Biochemist: The surface this minibinder covers is a largely hydrophobic stretch of strand, helices and loops on a Leptospiraceae oxidoreductase of the short-chain dehydrogenase/reductase family.

The target sequence is: MILPKFKKLQLGRLVFIASSLSIVGSANSVAYSASKHSLIGFVKSLSDEWGPFGITSNAVSPGYIETSMGIQEDQVPDHRNKIIQMTPMRKIASTYEIARVVSFLLNKESSYINGANWTVDGGITAI

The 81-residue starting binder is: SEEALQVVKEIMEVVEEVKETFAELKRKNPHLPFDMHMEFDEEELIEVAEEGTEEALEYLKNVKGFVENLLNMFRAMLAAQ

A model of the two together, with the target as the first chain:
Amino acid sequence: MILPKFKKLQLGRLVFIASSLSIVGSANSVAYSASKHSLIGFVKSLSDEWGPFGITSNAVSPGYIETSMGIQEDQVPDHRNKIIQMTPMRKIASTYEIARVVSFLLNKESSYINGANWTVDGGITAI
Amino acid sequence: SEEALQVVKEIMEVVEEVKETFAELKRKNPHLPFDMHMEFDEEELIEVAEEGTEEALEYLKNVKGFVENLLNMFRAMLAAQ
Repeated sequence: MILPKFKKLQLGRLVFIASSLSIVGSANSVAYSASKHSLIGFVKSLSDEWGPFGITSNAVSPGYIETSMGIQEDQVPDHRNKIIQMTPMRKIASTYEIARVVSFLLNKESSYINGANWTVDGGITAI
Repeated sequence: SEEALQVVKEIMEVVEEVKETFAELKRKNPHLPFDMHMEFDEEELIEVAEEGTEEALEYLKNVKGFVENLLNMFRAMLAAQ
């Protein structure tokens, strides 16, 4: 007896936070970029293995994010401003702007989004 | 069945171990190159278990195996520290 109803279940969601370096490289970031690219391969493998069981696996790749500790401008002041100027939207993301995408992918109704690597970066990797 | 419900319990225990192991991995590696969020629906797993068929039990055992593989991977990463 074949009972395909288990294929309709939506049992789980995995969401990994990667980086724009999972798509593009950056100078002086070779090891970091390589580790983020490896994560995307891992996500895609999980999506294939776990997908038949109604478990989706996706990545979100943010650009530069304003952190709760981001007030320490003296650590990387020129880098932050350079990123803003390079970003089509001319701003960096809040943690909320990233978190809502993660929440969307964790939602049970996001049932056909699987193996994705979604950039949430204000367009910086599109140019 | 009782066996299938026990497998569901085991799945949820492994899911919690995955979350705990990943949290420890992050604490010991503040520069860890990624973060992870994970949600499993225990009520749907219980519905599968309550069908009481051999197919339902096999399905649940496969789910458990996948989550255990993820746990083993994070444990290996933690041990390599």

How do they fit together?

Structural biologist: The binder's strand pairs with a target strand through backbone hydrogen bonds, while its second and third helices cover nonpolar side chains nearby. None of these binders has been made or assayed, so structures and outcomes alike are predictions. Each variant is compared with the parent, the best design up to that point.

Biochemist: Would D41T tighten or loosen the grip on the target?

Structural biologist: Neither, by prediction. In the loop after the binder's strand, threonine gives up Asp41's salt bridge to target Lys108 but keeps the backbone hydrogen bond with target Leu11. The charge pair seems dispensable, and the parent stays.

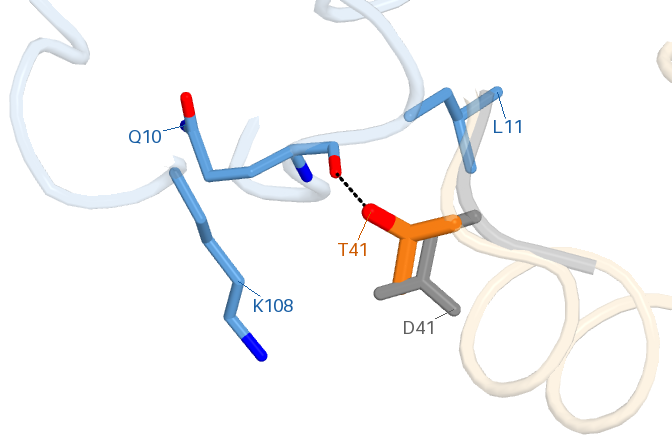
D41T, with the old side chain in gray, the new one in orange, and target Gln10, Leu11 and Lys108 in blue. Throughout, dashed lines are the polar contacts of just the one model drawn; only those that persist from model to model count as bonds in the text.

Biochemist: Is H37V likely to harm binding?

Structural biologist: No, it is predicted to help. His37, on the binder's strand, lies against target Ile17, Val102 and Leu106. Valine retains only Leu106 of these, plus the backbone bond to target Val15. Its branched shape suits a strand, which may outweigh the lost contacts. H37V is carried forward.

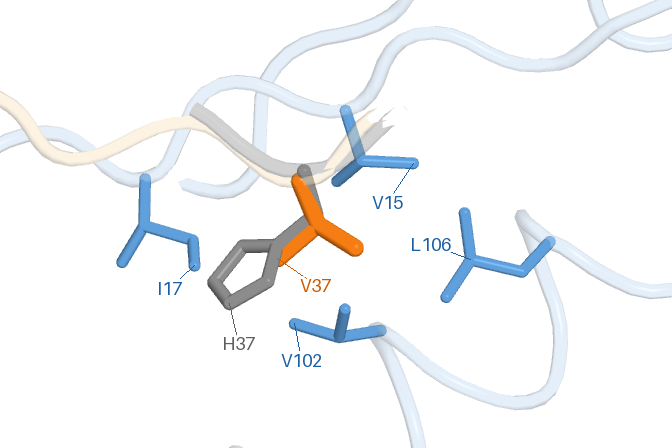
H37V with target Val15, Ile17, Val102 and Leu106.

Biochemist: Does V63H make a better or a worse binder?

Structural biologist: A far worse one, in the model. Val63 in the binder's third helix rests on target Phe53, whereas histidine meets target Leu11 and Ile55. Binder Pro33 also loses a backbone bond to target Ser19. Burying a larger, polar ring among hydrophobic residues is probably costly.

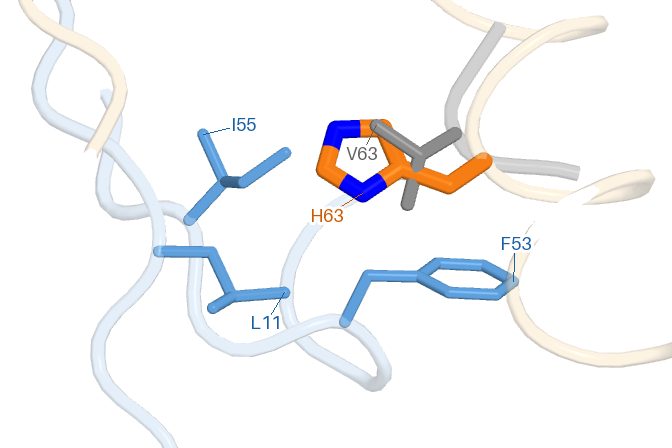
V63H with target Leu11, Phe53 and Ile55.

Biochemist: Would F34L/E39D tighten or loosen the grip?

Structural biologist: Loosen it greatly, the prediction says. On the binder's strand, Phe34 sits against target Phe16 and Leu39, while leucine only grazes target Lys36 and Leu39. Binder Asp39 keeps the backbone bond to target Arg13 but loses glutamate's contact with target Leu106. The bond from binder Pro33 to target Ser19 goes too. Both side chains shrink, and this variant cannot apportion the blame.

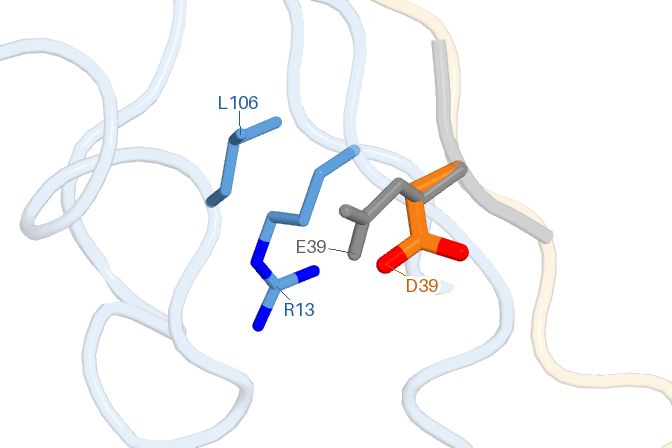
E39D with target Arg13 and Leu106.

Biochemist: Is Y59F likely to be harmful?

Structural biologist: No, a benefit is expected. Tyr59 in the binder's third helix touches target Phe6, Leu9 and Phe53, and hydrogen-bonds to that last residue's backbone. Phenylalanine forfeits the bond, keeps the packing and adds target Leu11. This hydrophobic patch seems to prefer a wholly nonpolar ring. Y59F joins H37V in the parent.

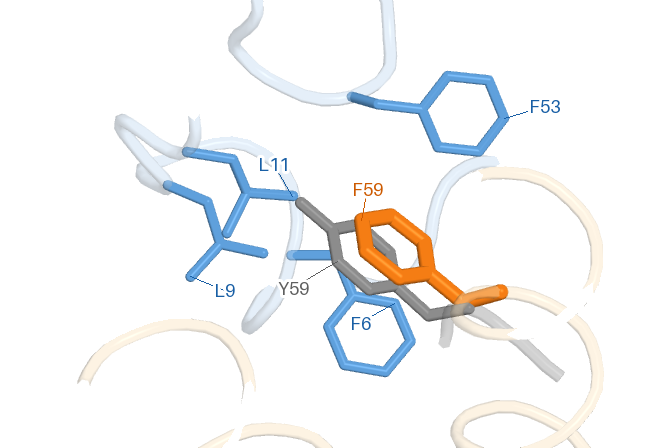
Y59F with target Phe6, Leu9, Leu11 and Phe53.

Biochemist: Is the binder better or worse with E44R?

Structural biologist: Neither; its predicted binding is comparable. Glu44 in the binder's second helix forms a salt bridge with target Lys108. Arginine merely brushes that lysine and target Leu9, Gln10 and Leu11. Since even charge reversal is tolerated, this bridge probably contributes little. The parent keeps glutamate.

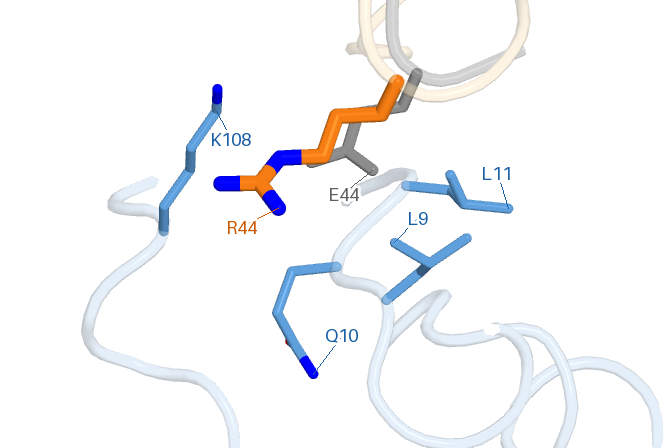
E44R with target Leu9, Gln10, Leu11 and Lys108.

Biochemist: Would E44H/A56L strengthen or weaken the hold?

Structural biologist: Weaken it sharply, as computed. Binder His44 trades the salt bridge for contact with target Leu9 and Leu11. In the third helix, Leu56 presses on target Phe6, which alanine scarcely reaches. Meanwhile, binder Val48 parts from target Leu9, binder Glu55 from target Leu3, and binder Phe59 from target Phe6. Added bulk may displace the target's N-terminal segment, though either change could be responsible.

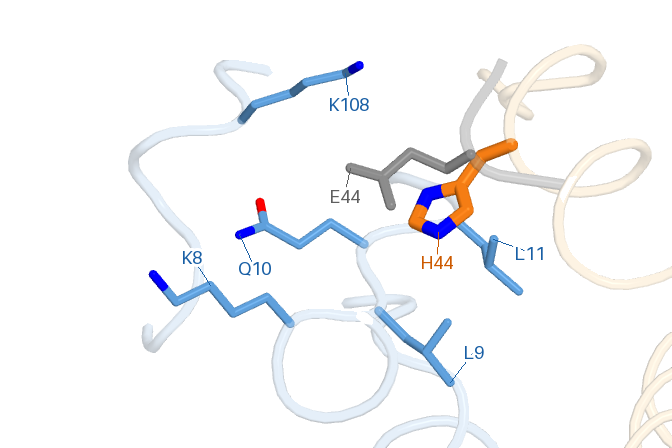
E44H with target Lys8, Leu9, Gln10, Leu11 and Lys108.

Biochemist: Is F34L alone likely to hurt?

Structural biologist: Yes, the predicted harm is large. Leucine loses the ring's packing against target Phe16 and Leu39 and only skims target Lys36. Binder Pro33 shifts from target Ser19 and Ser35 to Lys36, and new contacts, including binder Phe74 with target Phe16, do not compensate. The ring's reach appears important, and losing it could suffice to explain F34L/E39D.

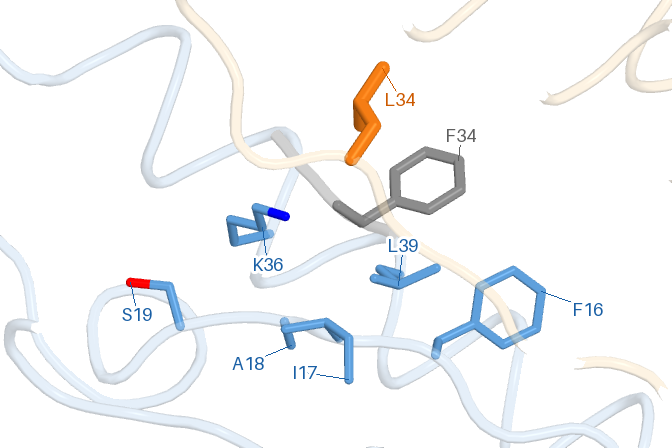
F34L with target Phe16, Ile17, Ala18, Ser19, Lys36 and Leu39.

Biochemist: Does V48F give a better or a worse binder?

Structural biologist: A much worse one, by prediction. Val48 in the binder's second helix touches both Phe6 and Leu9 of the target, while phenylalanine retains only Leu9. Binder Glu44 gains contact with target Leu11, but the ring is probably too bulky for the space valine fills.

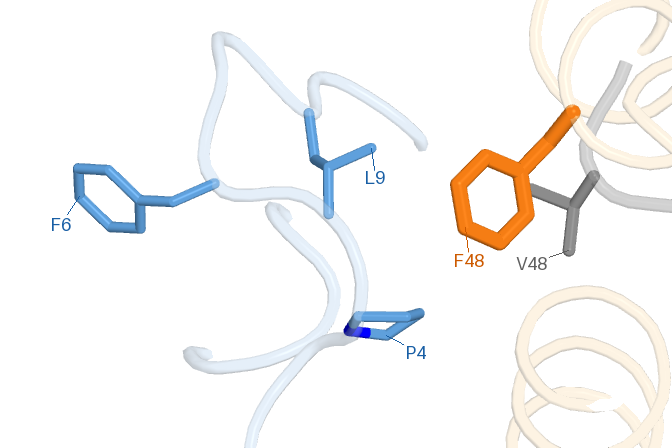
V48F with target Pro4, Phe6 and Leu9.

Biochemist: Would E39F tighten or loosen the grip?

Structural biologist: Neither, in the model, so it is not kept. This binder strand position still bonds to the backbone of target Arg13, although it leaves target Leu106 and binder Met38 leaves target Trp50. The backbone pairing may matter more here than the side chain.

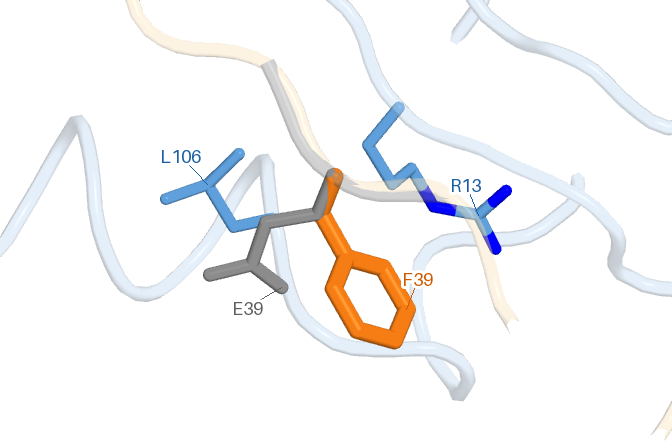
E39F with target Arg13 and Leu106.

Biochemist: Is A56I likely to harm binding?

Structural biologist: Yes, it is predicted to. Isoleucine in the binder's third helix makes fuller contact with target Phe6 than alanine does, and binder Glu44 gains target Leu9 and Leu11. Those gains do not explain the decline. Crowding is a plausible inference, consistent with the leucine in E44H/A56L.

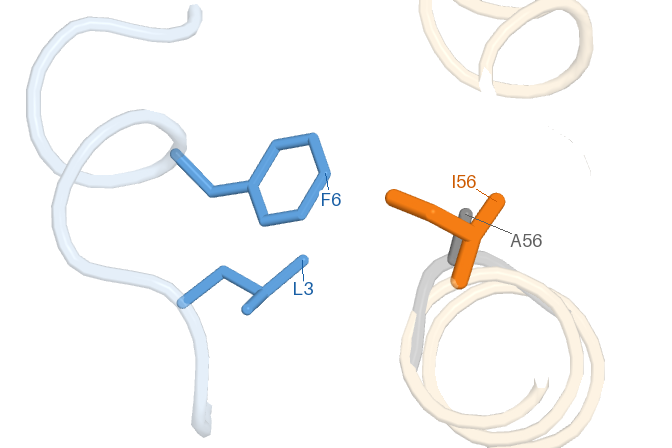
A56I with target Leu3 and Phe6.

Biochemist: Does Q6E/F66L turn this into a better or a worse binder?

Structural biologist: A better one, as modelled. Position 6 in the binder's first helix has no lasting target contact with either residue. In its third helix, Leu66 meets target Glu49, Trp50 and Phe53 just as phenylalanine does, and binder Val67 now reaches Trp50 too. The smaller side chain may let the helix settle, but neither change is isolated. Both enter the parent.

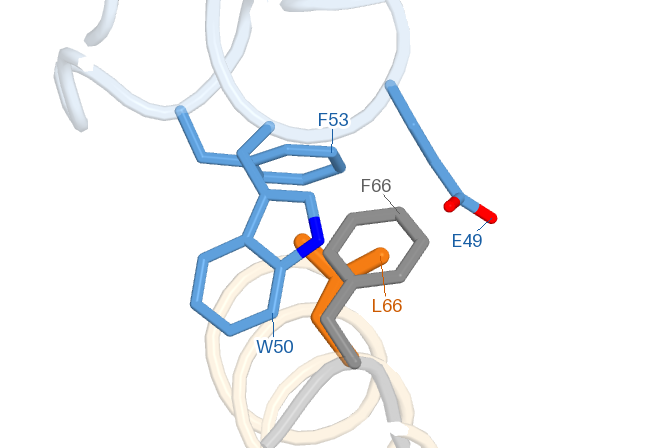
F66L with target Glu49, Trp50 and Phe53.

Biochemist: Would V67W strengthen or weaken the hold?

Structural biologist: Neither is expected. Tryptophan in the binder's third helix keeps valine's contact with target Trp50 and adds target Leu14. Binder Phe40 and Asp41 gain packing on target Leu11, but binder Met38 and Phe40 lose Trp50. The exchanges may cancel out, and valine stays.

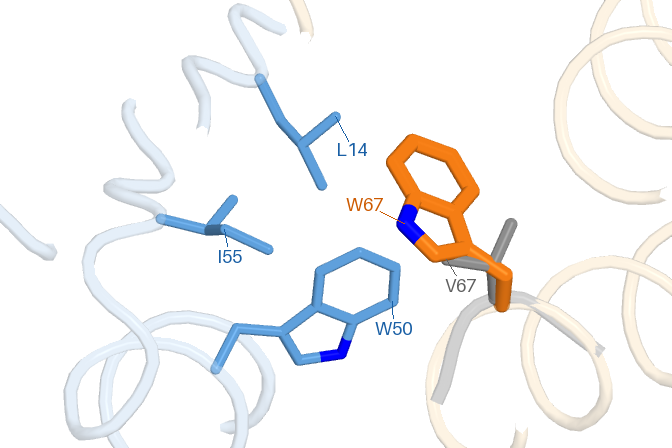
V67W with target Leu14, Trp50 and Ile55.

Biochemist: Is M38W/E44I likely to be harmful?

Structural biologist: Yes, computed binding is worse. On the binder's strand, Trp38 keeps methionine's contact with target Trp50 and adds target Leu14. Binder Ile44 lies against target Leu9, Gln10 and Leu11, giving up a hydrogen bond to the Gln10 backbone and the Lys108 salt bridge. Binder Val48 and Phe59 lose target Leu9 and Leu11, respectively. The new packing may disturb the old, but I cannot single out either change.

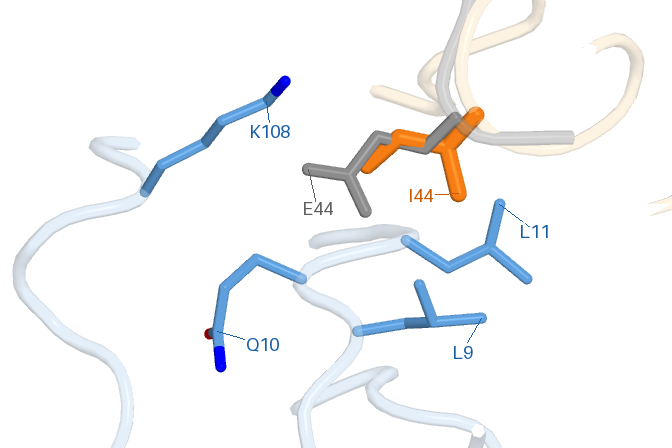
E44I with target Leu9, Gln10, Leu11 and Lys108.

Biochemist: Is the binder better or worse with D41M?

Structural biologist: Neither; it is predicted to stay comparable. Methionine in the binder's loop preserves the backbone bond to target Leu11 and replaces the salt bridge with packing on target Leu11, Gly12 and Lys108. As with threonine, the charge appears optional. The parent is unchanged.

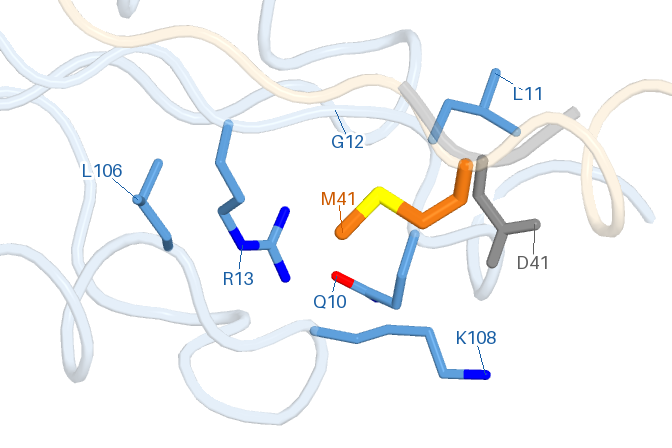
D41M with target Gln10, Leu11, Gly12, Arg13, Leu106 and Lys108.

Biochemist: Would V37A tighten or loosen the grip?

Structural biologist: Neither, by prediction, so valine remains. Alanine on the binder's strand keeps the backbone bond to target Val15 and the contact with target Leu106. Binder Phe34 gains a bond to target Ser19 and binder Phe40 reaches target Gly12, while binder Met38 loses target Trp50. Since alanine serves as well, valine's advantage may come from removing histidine more than from branching.

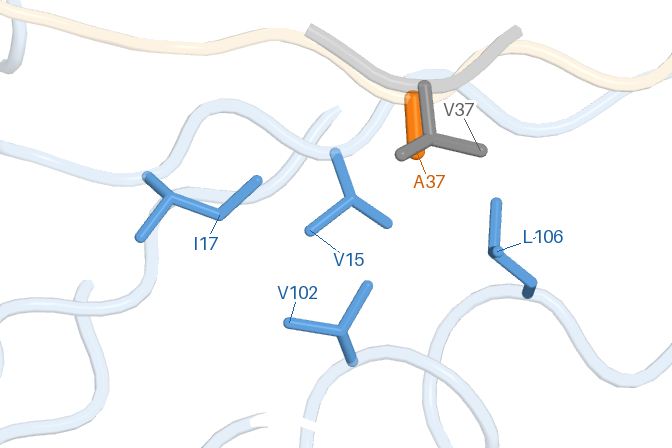
V37A with target Val15, Ile17, Val102 and Leu106.

Biochemist: Which design comes out best overall?

Structural biologist: The one carrying Q6E/H37V/Y59F/F66L. It is predicted to bind far better than the starting design, with a confidently modelled interface.

Its sequence is: SEEALEVVKEIMEVVEEVKETFAELKRKNPHLPFDMVMEFDEEELIEVAEEGTEEALEFLKNVKGLVENLLNMFRAMLAAQ

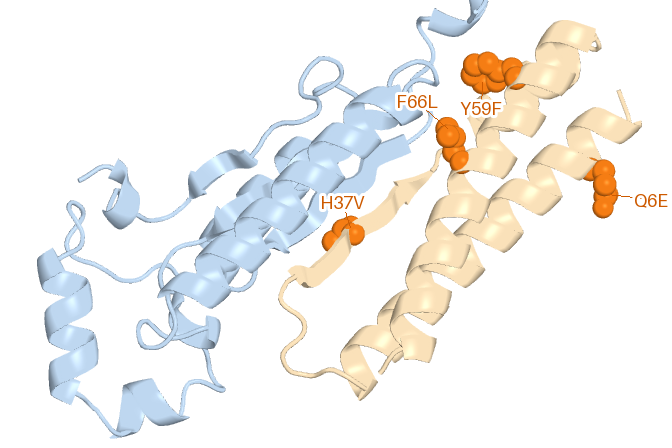
The final complex, with the target in pale blue, the binder in pale orange, and the side chains changed by Q6E/H37V/Y59F/F66L as orange spheres.

Biochemist: What does this target want from a binder?

Structural biologist: The predictions favor a paired strand flanked by closely fitted hydrophobic side chains. Binder positions 35, 37, 39 and 41 make backbone bonds to target Ile17, Val15, Arg13 and Leu11. Along that stretch, the binder does best with aromatic Phe34 against target Phe16 and Leu39, and with a small nonpolar residue at 37.

In the binder's helices, they favor Val48 and Phe59 around target Phe6 and Leu9, little bulk at 56, and Val63 against target Phe53. Binder Leu66 beside target Trp50 is favored too, though only assessed together with Q6E. Binder positions 39, 41 and 44 tolerate the single changes tried, and each salt bridge to target Lys108 looks individually expendable.

The predictions argue against shrinking binder Phe34 to leucine, putting histidine at 63, enlarging 48 or 56, and combining M38W with E44I. On this surface, extra contacts from a bigger side chain are a poor guide to predicted binding, and fit with the existing packing appears to matter more.